Engineer: The target is Mth938 domain-containing protein: MASPKIASLSWGQMKVQGSTLTYKDCKVWPGGSRAWDWRETGTEHSPGVQPADVKEVAEKGVQTLVIGRGMSEALKVPPSTVEYLEKQGIDVRVLQTEQAVKEYNALVAQGVRVGGVFHSTC

The starting nanobody, numbered sequentially along its chain, is: EVQLVESGGGLVQPGRSLTLSCAASGFSVEPFFMGWYRQAPGKQRELVAAIGYRITYYADSVKGRFTISRDNAKNSIYLQMNSLRPEDTALYYCARSLSLFTGEADVWGQGTQVTVSS

Co-folded model of the target and the binder:
Amino acid sequence: MASPKIASLSWGQMKVQGSTLTYKDCKVWPGGSRAWDWRETGTEHSPGVQPADVKEVAEKGVQTLVIGRGMSEALKVPPSTVEYLEKQGIDVRVLQTEQAVKEYNALVAQGVRVGGVFHSTC
Amino acid sequence: EVQLVESGGGLVQPGRSLTLSCAASGFSVEPFFMGWYRQAPGKQRELVAAIGYRITYYADSVKGRFTISRDNAKNSIYLQMNSLRPEDTALYYCARSLSLFTGEADVWGQGTQVTVSS
Repeated sequence: MASPKIASLSWGQMKVQGSTLTYKDCKVWPGGSRAWDWRETGTEHSPGVQPADVKEVAEKGVQTLVIGRGMSEALKVPPSTVEYLEKQGIDVRVLQTEQAVKEYNALVAQGVRVGGVFHSTC
Repeated sequence: EVQLVESGGGLVQPGRSLTLSCAASGFSVEPFFMGWYRQAPGKQRELVAAIGYRITYYADSVKGRFTISRDNAKNSIYLQMNSLRPEDTALYYCARSLSLFTGEADVWGQGTQVTVSS
């Protein structure tokens, strides 16, 4: 399954190819996307993204996982989350969300099996 | 057209060193896992080393002796092989890897022979 492109990004709004939904926070993987609901894992801006937030995407067989840490970079990404992914053989790119979307789409265009989790507000 | 072209193989004595090179064309190596594989006579092809953006992998049989590296400006990957042993004798392939752990790849080079013998 090919990774979907992120079709648009603005403050608090993301659209993903193949989805009729508009997301504030989203998960994407080869063949799909869904809302990233922080209540499922108890995530807050600090201490930040937990292994549980990325587990679903990691399990889809991605080579690379892109983390968009917010438009103002307020969402922290602890080293333990990066280590969790790297121990499974997944490359990780942690970026401000506008840059994360650009990099994610570039990887999609090159044919990389890429997934991501993106935060589109602060 | 995507291509991988290996070079640097040869006959060397045990304990010596050799550097393999792999030049890619038709795609950029930077965003992909790239790997070195080897196949000895009568054995299955095995992943020897792989390199990604932040991570590297080495087979246990080569850890501490082999080093994979990448030069994005030259669109190339390298395998530095030190302390070579007769059991390292194999046809070595460069490949665009799909996974660090399963050895799957979707683009292969032609291979370069490494022979380690007295």

Analyst: All structures and binding outcomes here are computational estimates, and none has been measured.

Engineer: The first mutant changes binder proline 31 to arginine and serine 97 to arginine. What happens?

Analyst: Pro31 in CDR1 rests against target Gln110 and Val112, and Ser97 in CDR3 has a backbone hydrogen bond with target Gln63. Predicted binding is greatly reduced. No reliable pose emerges, perhaps because a long, charged side chain fits poorly at one or both sites.

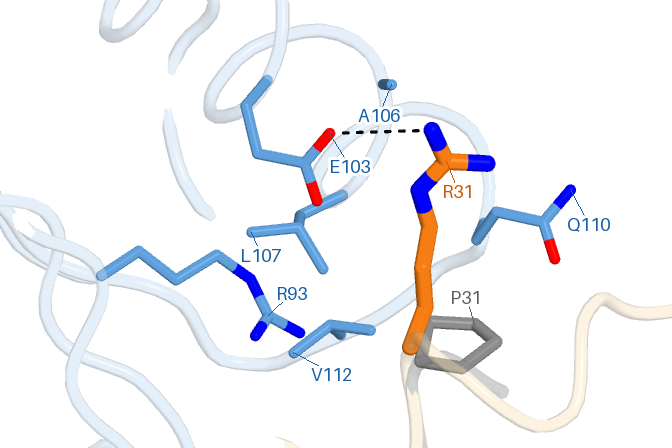
Binder proline 31 to arginine, with the old side chain gray, the new one orange, and target residues including Gln110 and Val112 blue. Dashes in these pictures mark polar contacts in a single prediction; the description keeps to bonds found in a majority of the models.

Engineer: What about serine 28 to leucine with glycine 52 to asparagine?

Analyst: Ser28 only grazes target Gln110, as Gly52 does target Asp91. The predicted effect is negative. Leu28 finds no stable partner, and although Asn52 hydrogen-bonds to Asp91, binder Glu30 loses its salt bridge to target Arg93 and binder Arg54 approaches that positive charge. The rearrangement may cost more than the new bond provides. The start remains the running best.

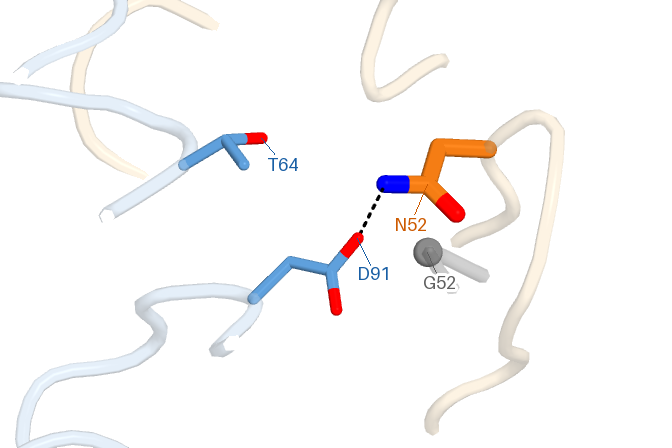
Binder glycine 52 to asparagine, beside target Thr64 and Asp91.

Engineer: And arginine 54 to glutamine with phenylalanine 101 to lysine?

Analyst: Arg54 in CDR2 has a salt bridge with target Glu86 and a backbone hydrogen bond with Asp91, while Phe101 lies against target Gln88 and Gly89. Predicted binding is improved, making this the running best. Gln54 keeps the backbone bond without the salt bridge, Lys101 has no lasting contact, and binder Glu30 loses its salt bridge too. These contacts do not explain the gain.

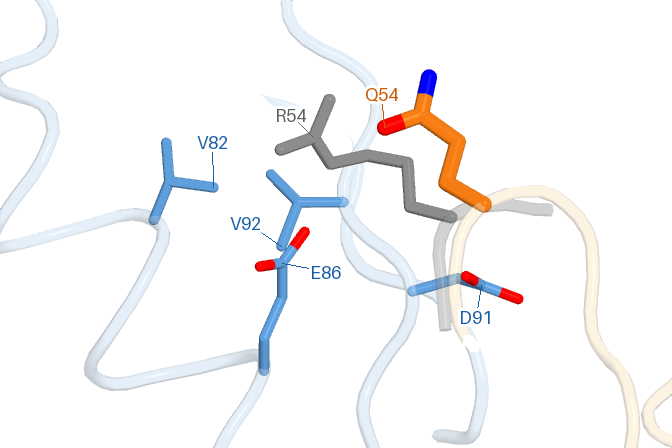
Binder arginine 54 to glutamine, near target Glu86, Asp91 and Val92.

Engineer: How does tyrosine 53 to arginine fare with serine 97 to valine?

Analyst: Tyr53 leans on target Asp91 and Arg93, with a backbone hydrogen bond to Asp91, and Ser97 has its bond to target Gln63. The modelled interface improves, and both substitutions carry forward. Both backbone bonds persist, and Arg53 forms a salt bridge with target Glu103. That attraction may offset lying against the like-charged Arg93, though Val97 could also contribute.

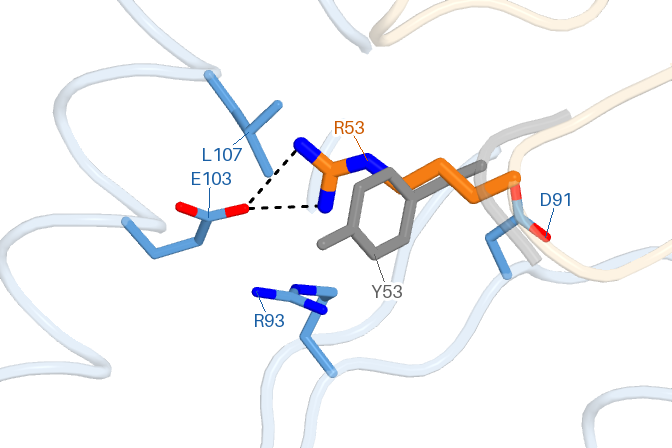
Binder tyrosine 53 to arginine, among target Asp91, Arg93 and Glu103.

Engineer: What follows from proline 31 to valine and serine 99 to asparagine?

Analyst: Pro31 contacts target Gln110 and Val112, while Ser99 has no regular partner. The pair is predicted to strengthen binding and joins the running best. Val31 keeps those contacts and adds target Leu107, whereas Asn99 stays unengaged. A small branched hydrocarbon plausibly suits this largely nonpolar patch, but its effect is not isolated.

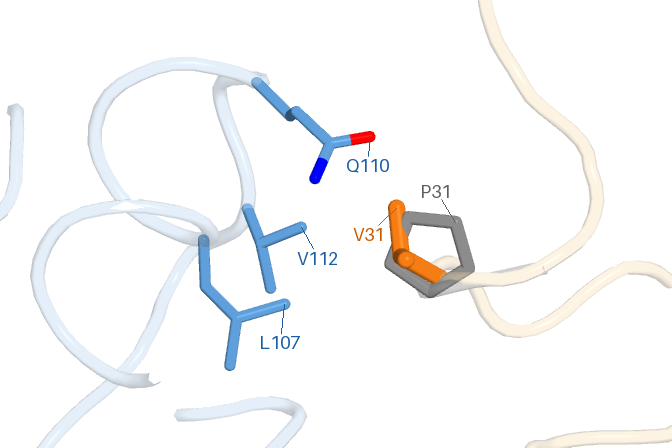
Binder proline 31 to valine, beside target Leu107, Gln110 and Val112.

Engineer: What about valine 31 to isoleucine with lysine 101 to valine?

Analyst: Val31 covers target Leu107, Gln110 and Val112, and Lys101 now rests on target Gln88. The modelled interface deteriorates sharply, so neither is kept. Ile31 covers the same patch and gains a backbone hydrogen bond to target Gln63, while binder Val97 loses its own. Val101 hardly reaches Gln88. Extra bulk at 31 or shorter reach at 101 could be responsible.

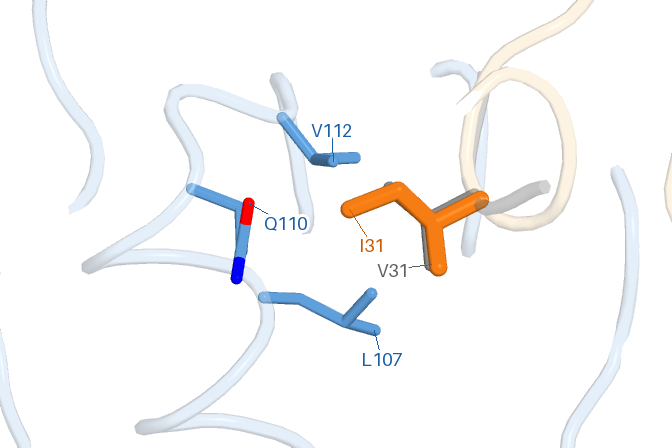
Binder valine 31 to isoleucine, beside target Leu107, Gln110 and Val112.

Engineer: And phenylalanine 33 to serine with arginine 53 to histidine?

Analyst: Phe33 sits against target Gln63 and Asp91, and Arg53 engages target Asp91, Arg93 and Glu103. This mutant is far inferior to the running best by the score. Ser33 only brushes Asp91, and His53 keeps the backbone bond and Arg93 contact but lacks the Glu103 salt bridge. Losing both a broad aromatic surface and a charge pair is a likely cause.

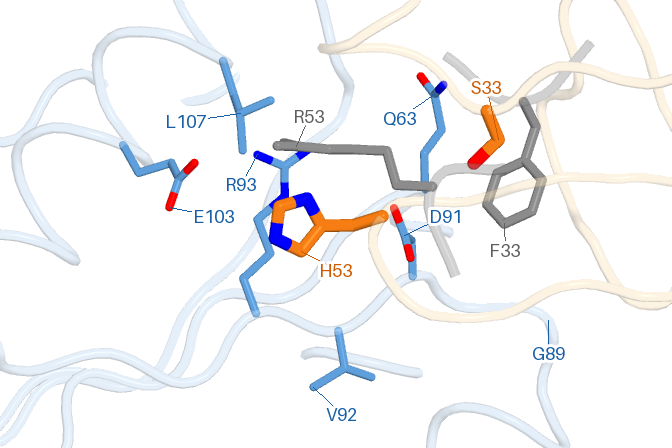
Binder arginine 53 to histidine and phenylalanine 33 to serine, with target Gln63, Asp91, Arg93 and Glu103.

Engineer: How about phenylalanine 33 to asparagine with arginine 53 to tyrosine?

Analyst: The same ring contacts and salt bridge are in play. The predicted effect is strongly negative. Asn33 touches target Gln63 alone, Tyr53 lies on target Asp91 and Arg93 without the bridge, and binder Ile55 loses its packing against target Gly89 and Ile90. Since tyrosine served at 53 in earlier designs, suspicion falls on the missing Phe33 ring, though both changes may matter.

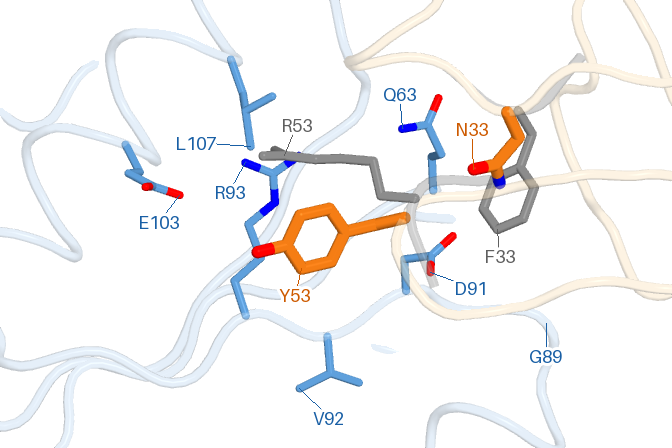
Binder arginine 53 to tyrosine and phenylalanine 33 to asparagine, with target Gln63, Asp91, Arg93 and Glu103.

Engineer: What does glutamine 54 to arginine do alongside leucine 98 to alanine?

Analyst: Gln54 hydrogen-bonds with target Asp91 and the Val92 backbone, while Leu98 skims target Gly61, Gln63 and Arg113. The predicted effect is positive, giving a new running best. Arg54 recovers the salt bridge to target Glu86, Ala98 just grazes Gln63, and binder Val31 gains a backbone bond there. Binder Arg53, however, loses its bonds to target Asp91 and Glu103. The restored charge pair or the trimming of a little-used leucine may outweigh that loss.

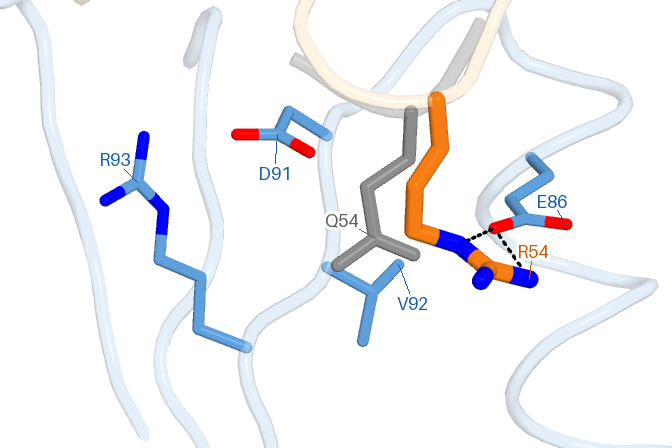
Binder glutamine 54 to arginine, near target Glu86, Asp91 and Val92.

Engineer: And phenylalanine 32 to asparagine with lysine 101 to threonine?

Analyst: Phe32 lies over target Gly111 and Val112, and Lys101 now hydrogen-bonds to target Gln88. This is predicted to weaken binding greatly. The binder cannot be placed with confidence, possibly because short polar side chains replace neither the ring's surface nor lysine's reach.

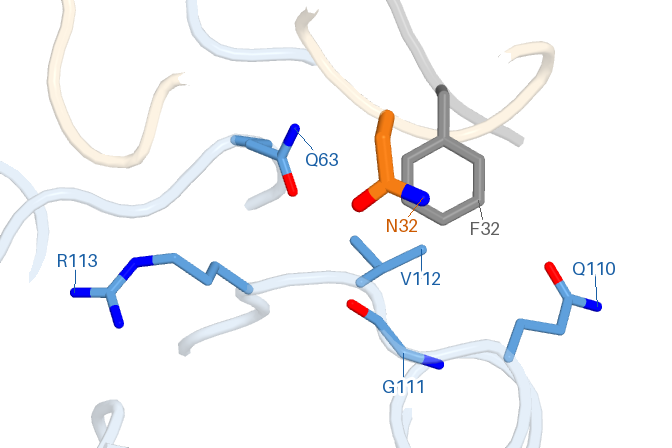
Binder phenylalanine 32 to asparagine, near target Gln110, Gly111 and Val112.

Engineer: What happens with valine 31 to tryptophan and arginine 53 to histidine?

Analyst: Val31 contacts target Gln63, Leu107, Gln110 and Val112, while Arg53 lies along target Arg93. Predicted binding is reduced. Trp31 reaches target Arg93 and Ala106 but gives up Val112 and the Gln63 bond, and His53 adds a backbone bond to target Asp91. The large ring may displace CDR1, as binder Phe32 and Phe33 also lose contact with target Gly111 and Gln63, respectively.

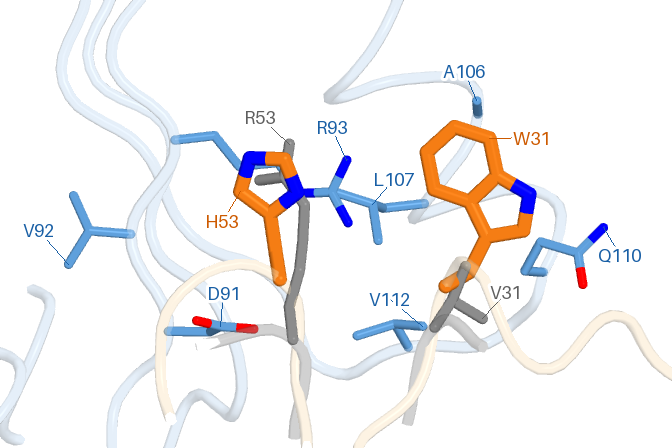
Binder valine 31 to tryptophan and arginine 53 to histidine, with target Asp91, Arg93, Ala106, Leu107 and Gln110.

Engineer: How does phenylalanine 33 to alanine fare with arginine 54 to histidine?

Analyst: Phe33 covers target Gln63 and Asp91, and Arg54 pairs with target Glu86. By the score, the mutant is far inferior. There is no dependable pose to inspect, but alanine lacks the ring and histidine is mostly neutral, so both packing and charge attraction probably suffer.

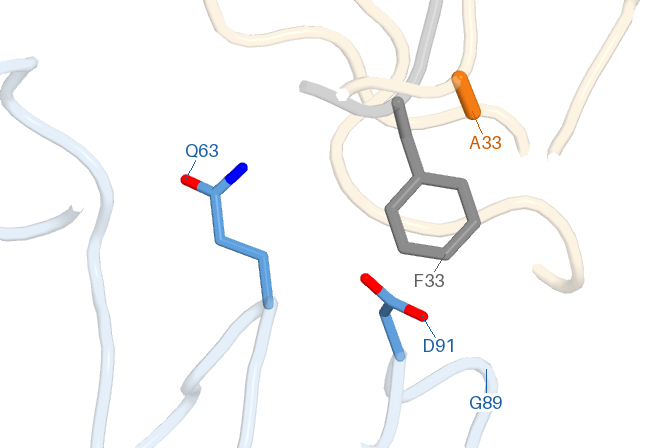
Binder phenylalanine 33 to alanine, beside target Gln63, Gly89 and Asp91.

Engineer: And phenylalanine 32 to glutamine with arginine 54 to tyrosine?

Analyst: Phe32 rests on target Gly111 and Val112, with Arg54 bridging to target Glu86. Predicted binding is sharply reduced. The pose is again uncertain. Glutamine presumably offers that loop too little nonpolar surface, and tyrosine cannot supply the positive charge.

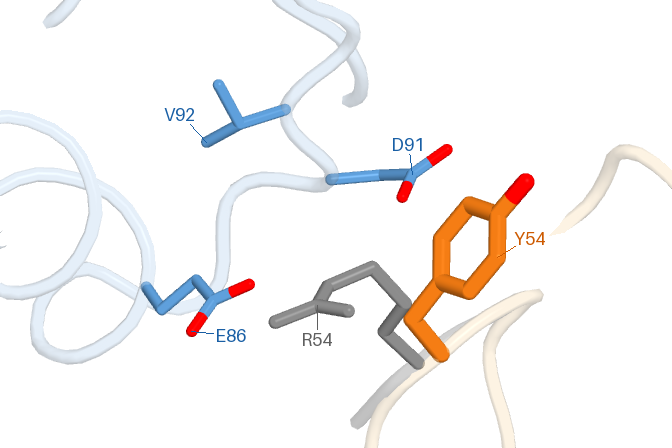
Binder arginine 54 to tyrosine, overlaid near target Glu86, Asp91 and Val92.

Engineer: What about arginine 53 to leucine with leucine 100 to tyrosine?

Analyst: Arg53 flanks target Arg93, and Leu100 sits on target Gly89. The modelled interface deteriorates greatly. Leu53 contacts Arg93 without the like charge and gains a backbone bond to target Asp91, while Tyr100 stays on Gly89. However, binder Val31 and Lys101 lose their bonds to target Gln63 and Gln88, suggesting that a local gain comes at a cost elsewhere.

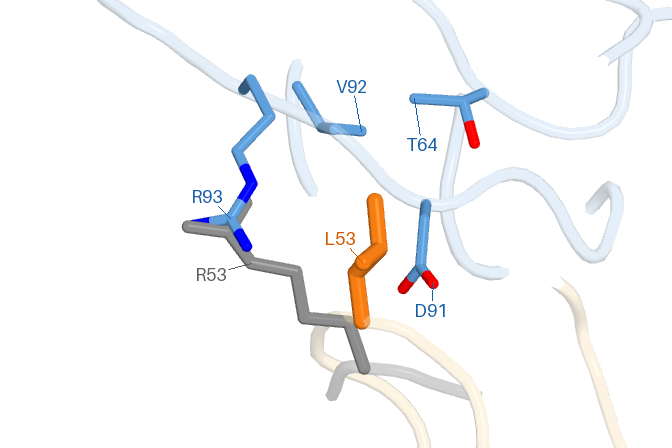
Binder arginine 53 to leucine, near target Thr64, Asp91 and Arg93.

Engineer: What comes of valine 97 to alanine and lysine 101 to leucine?

Analyst: Val97 by now only brushes target Gln63, and Lys101 hydrogen-bonds to target Gln88. The predicted effect is negative and large. Ala97 still brushes Gln63, while Leu101 settles on target Gly89 and binder Ile55 loses its contact there. Leucine's side chain cannot hydrogen-bond, which may matter even though binder Asn99 picks up a bond to the Gln88 backbone.

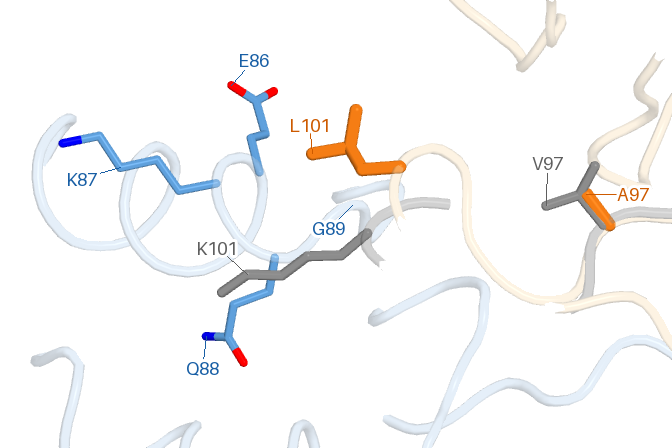
Binder lysine 101 to leucine and valine 97 to alanine, overlaid near target Gln88 and Gly89.

Engineer: And arginine 53 to lysine with isoleucine 55 to threonine?

Analyst: Arg53 lies against target Arg93, and Ile55 against target Glu86 and Gly89. The pair is predicted to weaken binding substantially. Lys53 stays beside Arg93 and adds a backbone bond to target Asp91, but Thr55 makes only glancing contact with Glu86 and Asp91. Lost isoleucine packing seems the likelier cause.

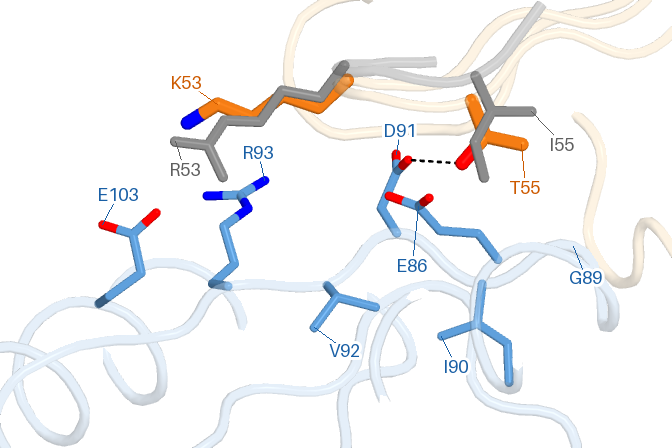
Binder arginine 53 to lysine and isoleucine 55 to threonine, with target Glu86, Gly89, Asp91 and Arg93.

Engineer: How about serine 28 to threonine with valine 31 to tyrosine?

Analyst: Ser28 skims target Gln110, while Val31 contacts target Gln63, Leu107, Gln110 and Val112. Predicted binding is much reduced. Thr28 remains peripheral, and Tyr31 keeps Leu107 and Gln110 but loses Val112 and the Gln63 bond. As with tryptophan, the ring may be too large for the site.

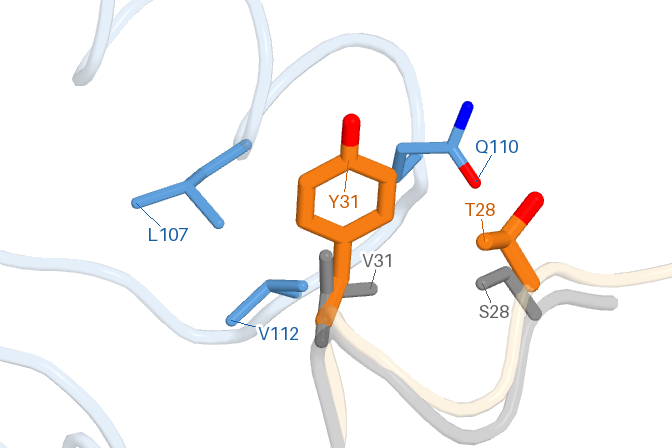
Binder valine 31 to tyrosine and serine 28 to threonine, with target Leu107, Gln110 and Val112.

Engineer: And arginine 53 to leucine with leucine 100 to lysine?

Analyst: Arg53 touches target Arg93, and Leu100 target Gly89. This mutant is far inferior by the score, so the running best stands. Leu53 again engages target Asp91 and Arg93, Lys100 stays on Gly89, and binder Val31 loses its bond to target Gln63. Both Leu53 mutants share that loss, which hints at leucine as the cause, but both also replace Leu100.

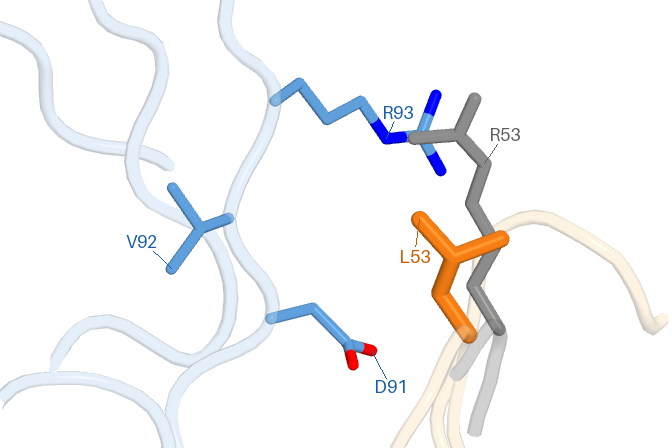
Binder arginine 53 to leucine, near target Asp91, Val92 and Arg93.

Engineer: Which design is best overall?

Analyst: It combines proline 31 to valine, tyrosine 53 to arginine, serine 97 to valine, leucine 98 to alanine, serine 99 to asparagine and phenylalanine 101 to lysine, with Arg54 restored. Its interface is confidently modelled, and predicted binding is greatly improved over the start. Its sequence is: EVQLVESGGGLVQPGRSLTLSCAASGFSVEVFFMGWYRQAPGKQRELVAAIGRRITYYADSVKGRFTISRDNAKNSIYLQMNSLRPEDTALYYCARVANLKTGEADVWGQGTQVTVSS

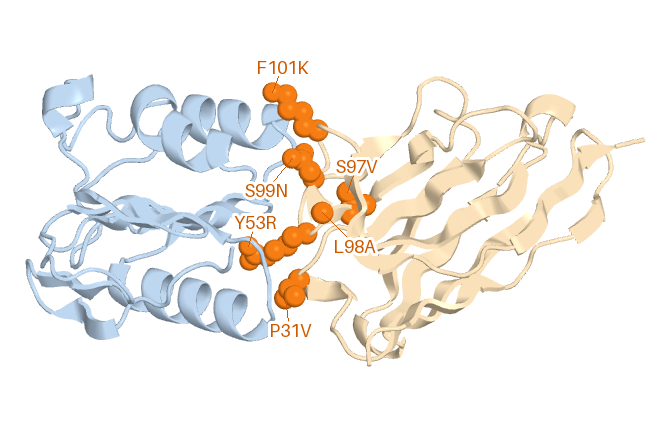
The final complex, with the target pale blue, the binder pale orange, and side chains that differ from the start as orange spheres.

Engineer: What does this target want from a binder?

Analyst: In CDR1, the predictions favor a compact nonpolar valine at 31 against target Leu107, Gln110 and Val112, with phenylalanine at 32 over target Gly111 and Val112 and at 33 over target Gln63 and Asp91. In CDR2, they favor Arg53 along target Arg93 despite the like charge, positive Arg54 paired with target Glu86, and hydrophobic Ile55 against Glu86 and Gly89. In CDR3, Leu100 covers target Gly89, and the long, polar Lys101 reaches target Gln88.

They disfavor larger side chains at 31, small or polar replacements for either phenylalanine or Ile55, and shorter or nonpolar residues at 101. An added backbone bond to target Asp91 is a poor guide, since it appears in several mutants with weaker predicted binding. Because the substitutions all come in pairs, each preference at a single position remains an inference.